# Fitting a minibinder to an acetyltransferase surface

How can a helical binder cover exposed hydrophobic side chains while also satisfying the charges and bare backbone around them? That is the problem posed by this patch of strands and loops on 2,3,4,5-tetrahydropyridine-2,6-dicarboxylate N-acetyltransferase from Planctomycetota. Every structure and outcome here is a computational prediction, and none comes from an experiment.

Target sequence: MTVPLNRTIFRPELIASDAFVAPNATLLGEVLVGNEACILFGAVLRGDCEPISIGAQTNIQDHCCLHADPGFPCVVGKRVTVGHGAIVHGATVEDECLIGIRAVLLNGSVIGTGSIIAAGALIPEGKVIPPHSLVMGMPGKVVRQVGPDDRVLIERGWQHYVETSHAYRASLASGKTSR

Starting binder, 67 residues: SVEDLGLSPETIAGYRKFKAMYEAGEFTPRQAAIFRILLRDLADDGNVSKRNKKLYVEMVVRIFAKQ

A model of the two together, with the target as the first chain:
């Protein structure tokens, strides 16, 4: 199946007007970005094969790569933090997860709500992580449940980036051309 | 409600079919998660515009029509 032409261009109408998208981020094809989301510098979200959806108040940090293979849309929920340089490839990430710096999520994986994927962890194809899990390693294993201190870390993380996105929008002019 | 979003009759029918499958427990864990993420926002009218709700429903129906 060839990629339809409407999946090879930037589509600004799919991005919430109150979201922040860094001038050097690349968004192509079917990429939905929810209210108050924050897409940071050098991130690549390529929705040319399957759709990519970013929920409200979610942050996609610097140099993250989001892409999807046929049959594996990339779906990220609300209030998720995706740490610097993480790869989310055809994965589903439920609300209020923290995806650690340079973690890798492969096709068909599911990160259950309120979970933490440690920095550098690899989540294999098709792996389903239960809600409220702390996952470490390559391949990723659940090492314990998320506790109250972890929930505070998750909450402060996405709240910080919502505030950051407002500050960046206030500082930068609209009309960016780097998509 | 879904009828107020300006969706085609075919899309509304698809949405209802897949919602019934979700409620009946007929989805894989991945499919159920996708459904929850994209359509949970319909219950929260004050935070998501009708236009955005329309986009989410259309995306879900397209994703699951390919399954």
């Amino acid at each position: 199946m060839t990629v339809p032409l409407n999946r090879t261009i930037f589509r600004p109408e799919l991005i919430a007007s109150d979201a922040f998208v860094a001038p050097n981020a690349t968004l192509l094809g079917e990429v939905l970005v929810g209210n108050e989301a924050c897409i940071l510098f050098g991130a690549v979200l390529r929705g040319d094969c399957e759709p990519i959806s970013i929920g409200a108040q979610t942050n996609i940090q610097d140099h993250c790569c989001l892409h999807a293979d046929p049959g594996f849309p990339c779906v990220v929920g609300k209030r998720v933090t995706v740490g610097h340089g993480a790869i989310v490839h055809g994965a589903t990430v439920e609300d209020e997860c923290l995806i650690g710096i340079r973690a890798v999520l492969l096709n068909g994986s599911v990160i259950g709500t309120g979970s933490i994927i440690a920095a550098g962890a690899l989540i294999p194809e098709g792996k389903v992580i239960p809600p409220h899990s702390l996952v470490m390693g390559m391949p990723g294993k659940v090492v314990r449940q998320v506790g109250p201190d972890d929930r505070v870390l998750i909450e402060r993380g996405w709240q910080h980036y919502v505030e950051t996105s407002h500050a960046y929008r206030a500082s930068l002019a609209s009309g960016k051309t780097s998509r | 409600s879904v009828e107020d979003l300006g969706l085609s009759p075919e899309t509304i029918a698809g949405y209802r079919k897949f919602k019934a499958m979700y409620e009946a427990g007929e989805f894989t864990p991945r499919q159920a998660a996708i459904f929850r993420i994209l359509l949970r926002d319909l219950a929260d009218d004050g935070n998501v515009s009708k236009r955005n709700k329309k986009l989410y429903v259309e995306m879900v129906v397209r994703i699951f029509a390919k399954q």

The binder meets the target through its second and third helices and the loop between them. Each variant is built on, and compared with, the current lead.

## Arg30→Gln and Asp41→Tyr

With these substitutions in helix 2, the modelled interaction gets stronger. Arg30 hydrogen-bonded to the target's Gly71 backbone; the shorter Gln bonds instead to target Thr92 and the backbone of Pro73 and Gly90. Asp41 only grazed target Lys78, whereas Tyr lies against Gly55, Ala56 and Lys78 and bonds to the Ala56 backbone. Either change could be responsible, and both enter the current lead.

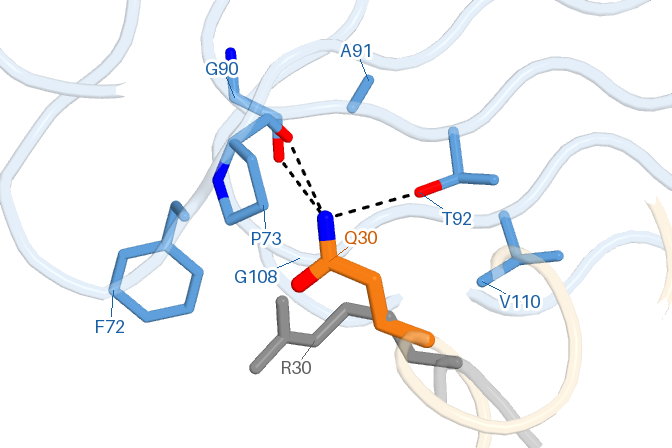
Arg30→Gln near Pro73, Gly90 and Thr92, with the old side chain gray, the new one orange and target residues blue. Each close-up shows one of several predicted models, with close polar atoms joined by dashes; the text counts only contacts that most of the models share.

## Ala33→Leu and Arg36→Gln

This variant is far less likely to bind, by the model, and has no dependable placement. In helix 2, Ala33 sat against target Thr92, Glu94 and Val110, and Arg36 formed a salt bridge with Glu94. Added bulk, lost charge or both may be to blame.

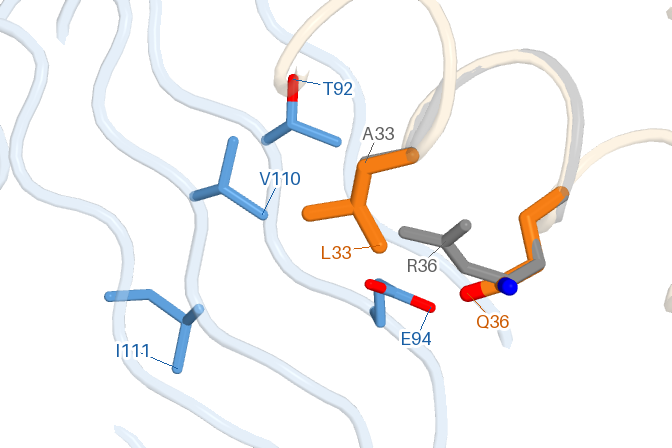
Ala33→Leu and Arg36→Gln laid onto the earlier pose, beside target Thr92, Glu94 and Val110.

## Asn47→Gln and Val48→Leu

These loop substitutions leave predicted binding about the same. Gln47 loses the hydrogen bond Asn made to target Gln57, while Leu48 rests on target Ala56, which Val only brushed. Loss and gain may cancel, and neither substitution is kept.

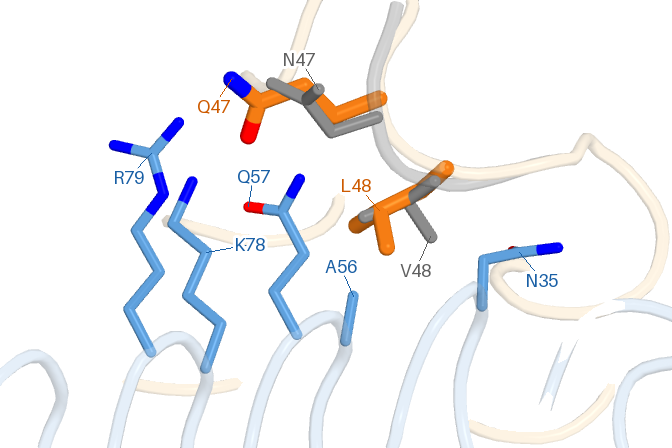
Asn47→Gln and Val48→Leu near target Asn35, Ala56 and Gln57.

## Ala33→Val

Valine alone makes the modelled interaction much weaker, and no reliable pose emerges. The space against target Thr92, Glu94 and Val110 seems to fit a methyl group and little more. Valine's branched side chain also suits a helix less well.

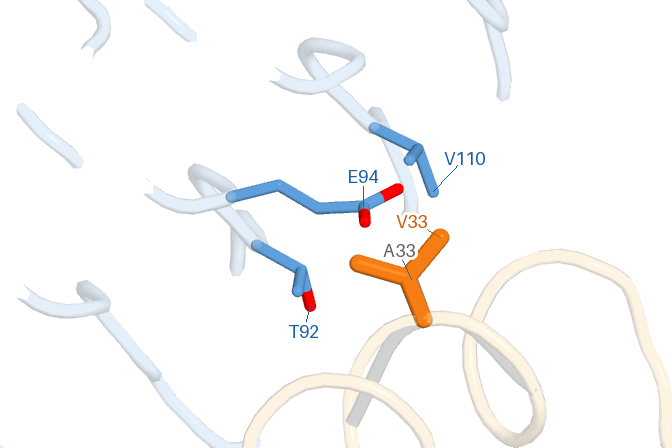
Ala33→Val laid onto the earlier pose, facing target Thr92, Glu94 and Val110.

## Pro29→Tyr and Ala33→Leu

The model finds this pair much less likely to bind and cannot place it with confidence. Pro29, in helix 2, had rested on target Val128. Crowding at binder position 33 could explain the result by itself, so the effect of Tyr29 remains unknown.

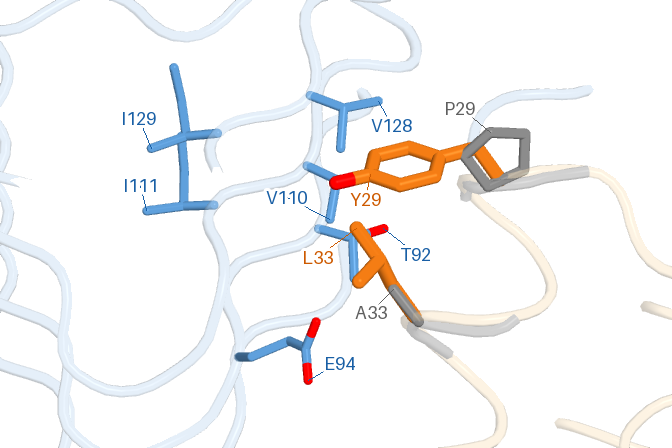
Pro29→Tyr and Ala33→Leu laid onto the earlier pose, near target Val128, Thr92 and Val110.

## Ile34→Phe and Leu55→Ile

The modelled interaction weakens sharply, leaving the pose uncertain. Ile34 in helix 2 covered target Val75, and Leu55 in helix 3 met target Leu14. Both replacements are still hydrophobic, which suggests that shape matters at one or both sites.

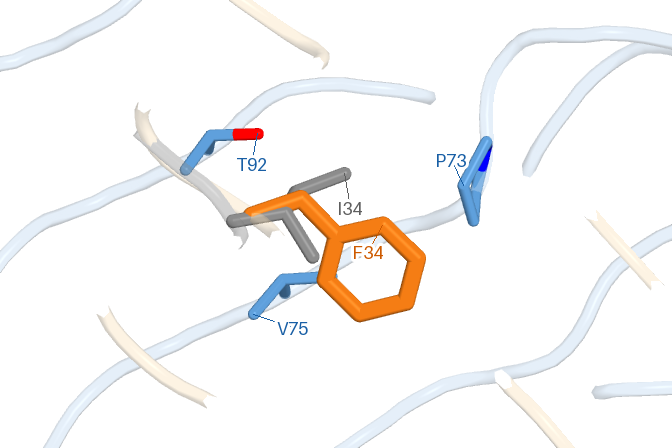
Ile34→Phe near target Pro73, Val75 and Thr92.

## Arg36→Leu

By the model, this variant is far less likely to bind, with no convincing pose. Leucine cannot form arginine's salt bridge to target Glu94, and it probably sets a greasy group beside a carboxylate that needs water or a polar partner.

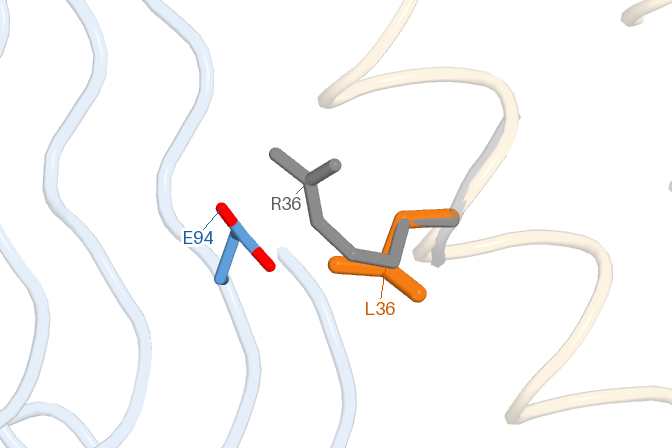
Arg36→Leu laid onto the earlier pose, beside target Glu94.

## Leu55→Met and Arg62→Ser

These helix 3 substitutions greatly weaken the modelled interaction. The binder shifts, taking residue 55 from target Leu14 to Val75, Thr92 and Glu94. Arg62 had paired with target Glu30, despite lying near the like-charged Arg7, while Ser finds no stable partner. Either substitution might have dislodged the helix.

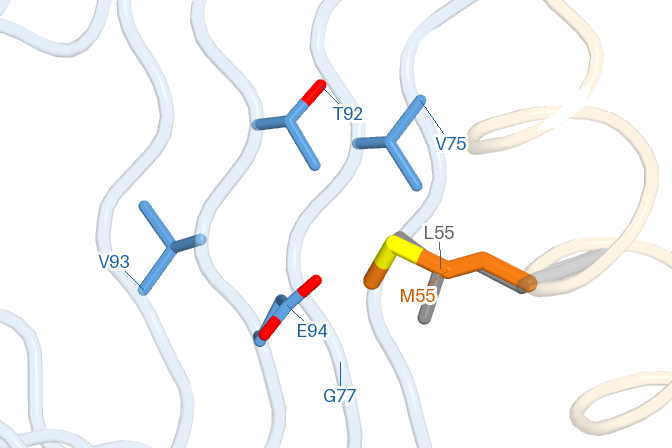
Leu55→Met with the old binder laid onto the new pose, near target Val75, Thr92 and Glu94.

## Leu55→Thr and Lys66→Glu

Binding becomes much less likely in the model. Thr55 touches target Leu32 instead of Leu14, and binder Ile37 leaves target Val75. Replacing Lys66 in helix 3 removes a positive charge near target Arg7, but Glu gains no lasting contact. Lost hydrophobic packing is a plausible cause, though the pair cannot be separated.

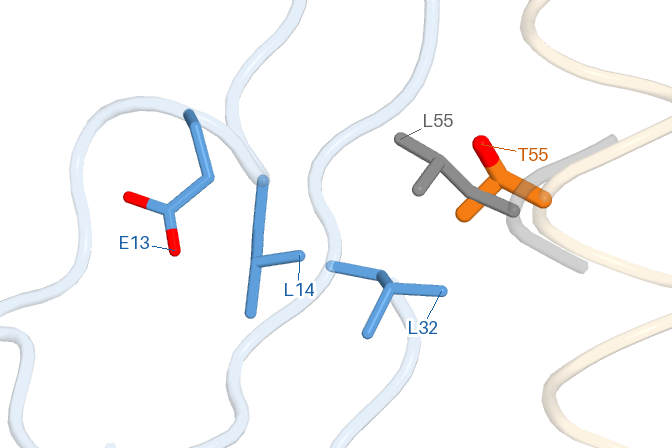
Leu55→Thr near target Glu13, Leu14 and Leu32.

## Arg40→Ser

This substitution in helix 2 strengthens the modelled interaction. Arg40 leaned on target Asp95 without forming a salt bridge, whereas Ser hydrogen-bonds to both Asp95 and Lys78. A small neutral hydroxyl, able to donate and accept, appears to suit these opposite charges. Ser40 joins Gln30 and Tyr41 in the current lead.

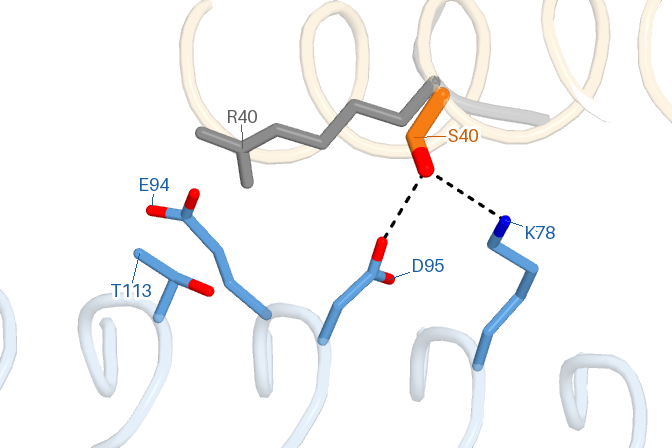
Arg40→Ser beside target Lys78 and Asp95.

## Asn47→Leu and Val48→Phe

The variant is less likely to bind, by the model. Leu47 touches target Ala56 and Gln57 but cannot keep Asn's hydrogen bond. Phe48 settles on target Gly55 and Ala56, while binder Tyr41 loses its hold on Ala56 and Lys78. The two rings may be competing for one patch.

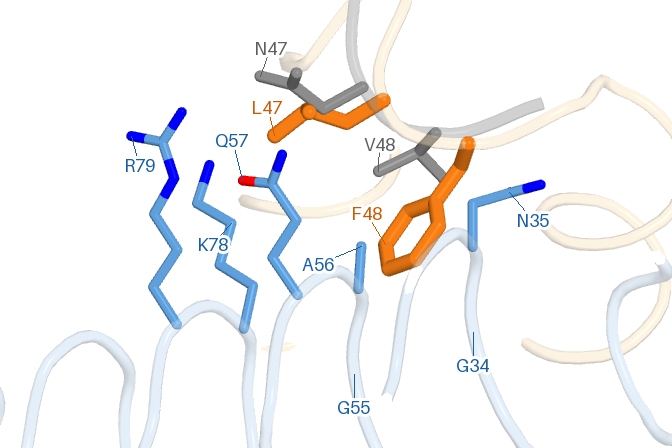
Asn47→Leu and Val48→Phe near target Gly55, Ala56 and Gln57.

## Tyr41→Phe

Removing the hydroxyl leaves the modelled interaction essentially unchanged. The hydrogen bond to the target's Ala56 backbone disappears, but the ring still lies on Gly55 and Lys78 and now meets Gly77. That bond therefore looks dispensable. The current lead retains Tyr.

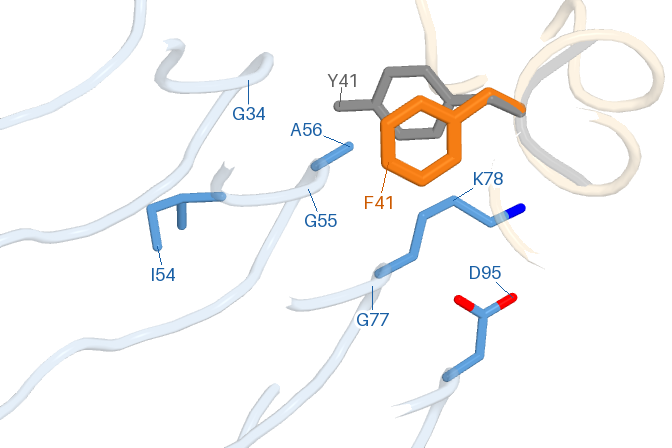
Tyr41→Phe near target Gly55, Ala56, Gly77 and Lys78.

## Ile63→Glu

A charge at this helix 3 position makes the modelled interaction far weaker. Ile63 covered target Pro51 and Pro73; Glu keeps only Pro51 and comes close to target Glu50. Repulsion and lost packing probably both contribute. Binder Tyr41 and Tyr56 also lose hydrogen bonds to the target backbone.

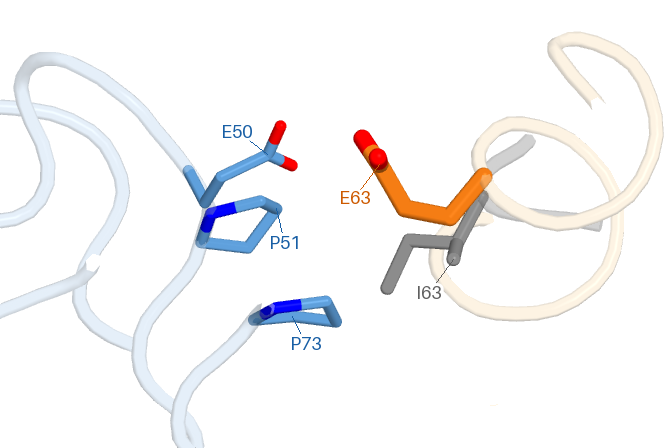
Ile63→Glu near target Glu50, Pro51 and Pro73.

## Asn52→His and Tyr56→Phe

The model rates this helix 3 pair about as likely to bind as the current lead. His52 lies against target Leu32, Val33 and Gly34, where Asn made little contact. Phe56 gives up tyrosine's bonds to the target's Ile54 and Gly55 backbone and trades Leu32 for Val75. New packing may offset the lost bonds, and neither change is adopted.

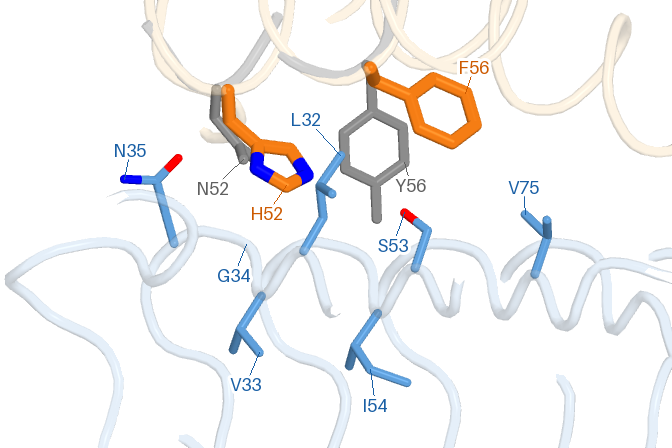
Asn52→His and Tyr56→Phe near target Leu32, Val33, Ser53 and Val75.

## Arg36→Ala and Leu55→Trp

The modelled interaction gets weaker. Ala36 loses the salt bridge to target Glu94. Trp55 spans target Glu13 and Leu14, but binder Tyr56 loses Leu32 and its backbone hydrogen bonds. Either change could carry the cost. A pose survives without Arg36, so the earlier result with leucine may reflect more than the missing bridge.

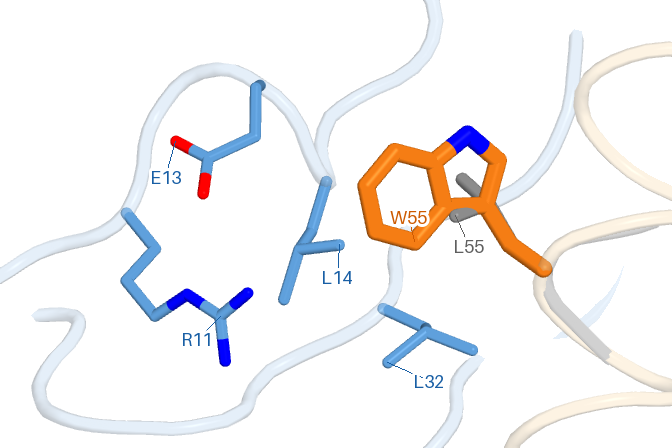
Leu55→Trp near target Glu13, Leu14 and Leu32.

## What the predictions favor at this site

The best design carries Arg30→Gln, Arg40→Ser and Asp41→Tyr. By the model, it is far more likely to bind than the starting design, and its interface is confidently predicted.

Final binder: SVEDLGLSPETIAGYRKFKAMYEAGEFTPQQAAIFRILLSYLADDGNVSKRNKKLYVEMVVRIFAKQ

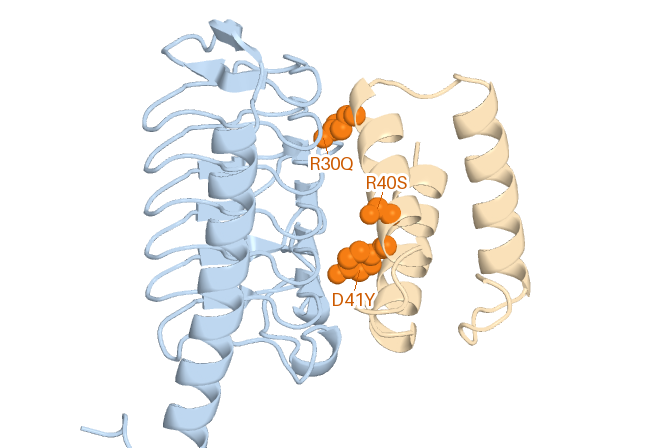
The final complex, with the target pale blue, the binder pale orange and side chains that differ from the start as orange spheres.

On binder helix 2, the predictions favor a tiny Ala33 against target Thr92 and Val110, a positive Arg36 for Glu94, and a small polar Ser40 between Lys78 and Asp95. Binder Ile34 and Ile37 cover target Val75. Gln30 and an aromatic ring at 41 complete this face, although their separate contributions are unresolved.

On helix 3, the favored design places hydrophobic Leu55, Met59 and Ile63 over target Leu14, Leu32, Pro51 and Pro73. It keeps an aromatic residue at 56 and pairs Arg62 with target Glu30. Every replacement of Leu55 lowered predicted binding, though each came with a second substitution.

The predictions argue against extra bulk at binder position 33, leucine at 36, a negative charge at 63, and large hydrophobic residues at loop positions 47 and 48 together.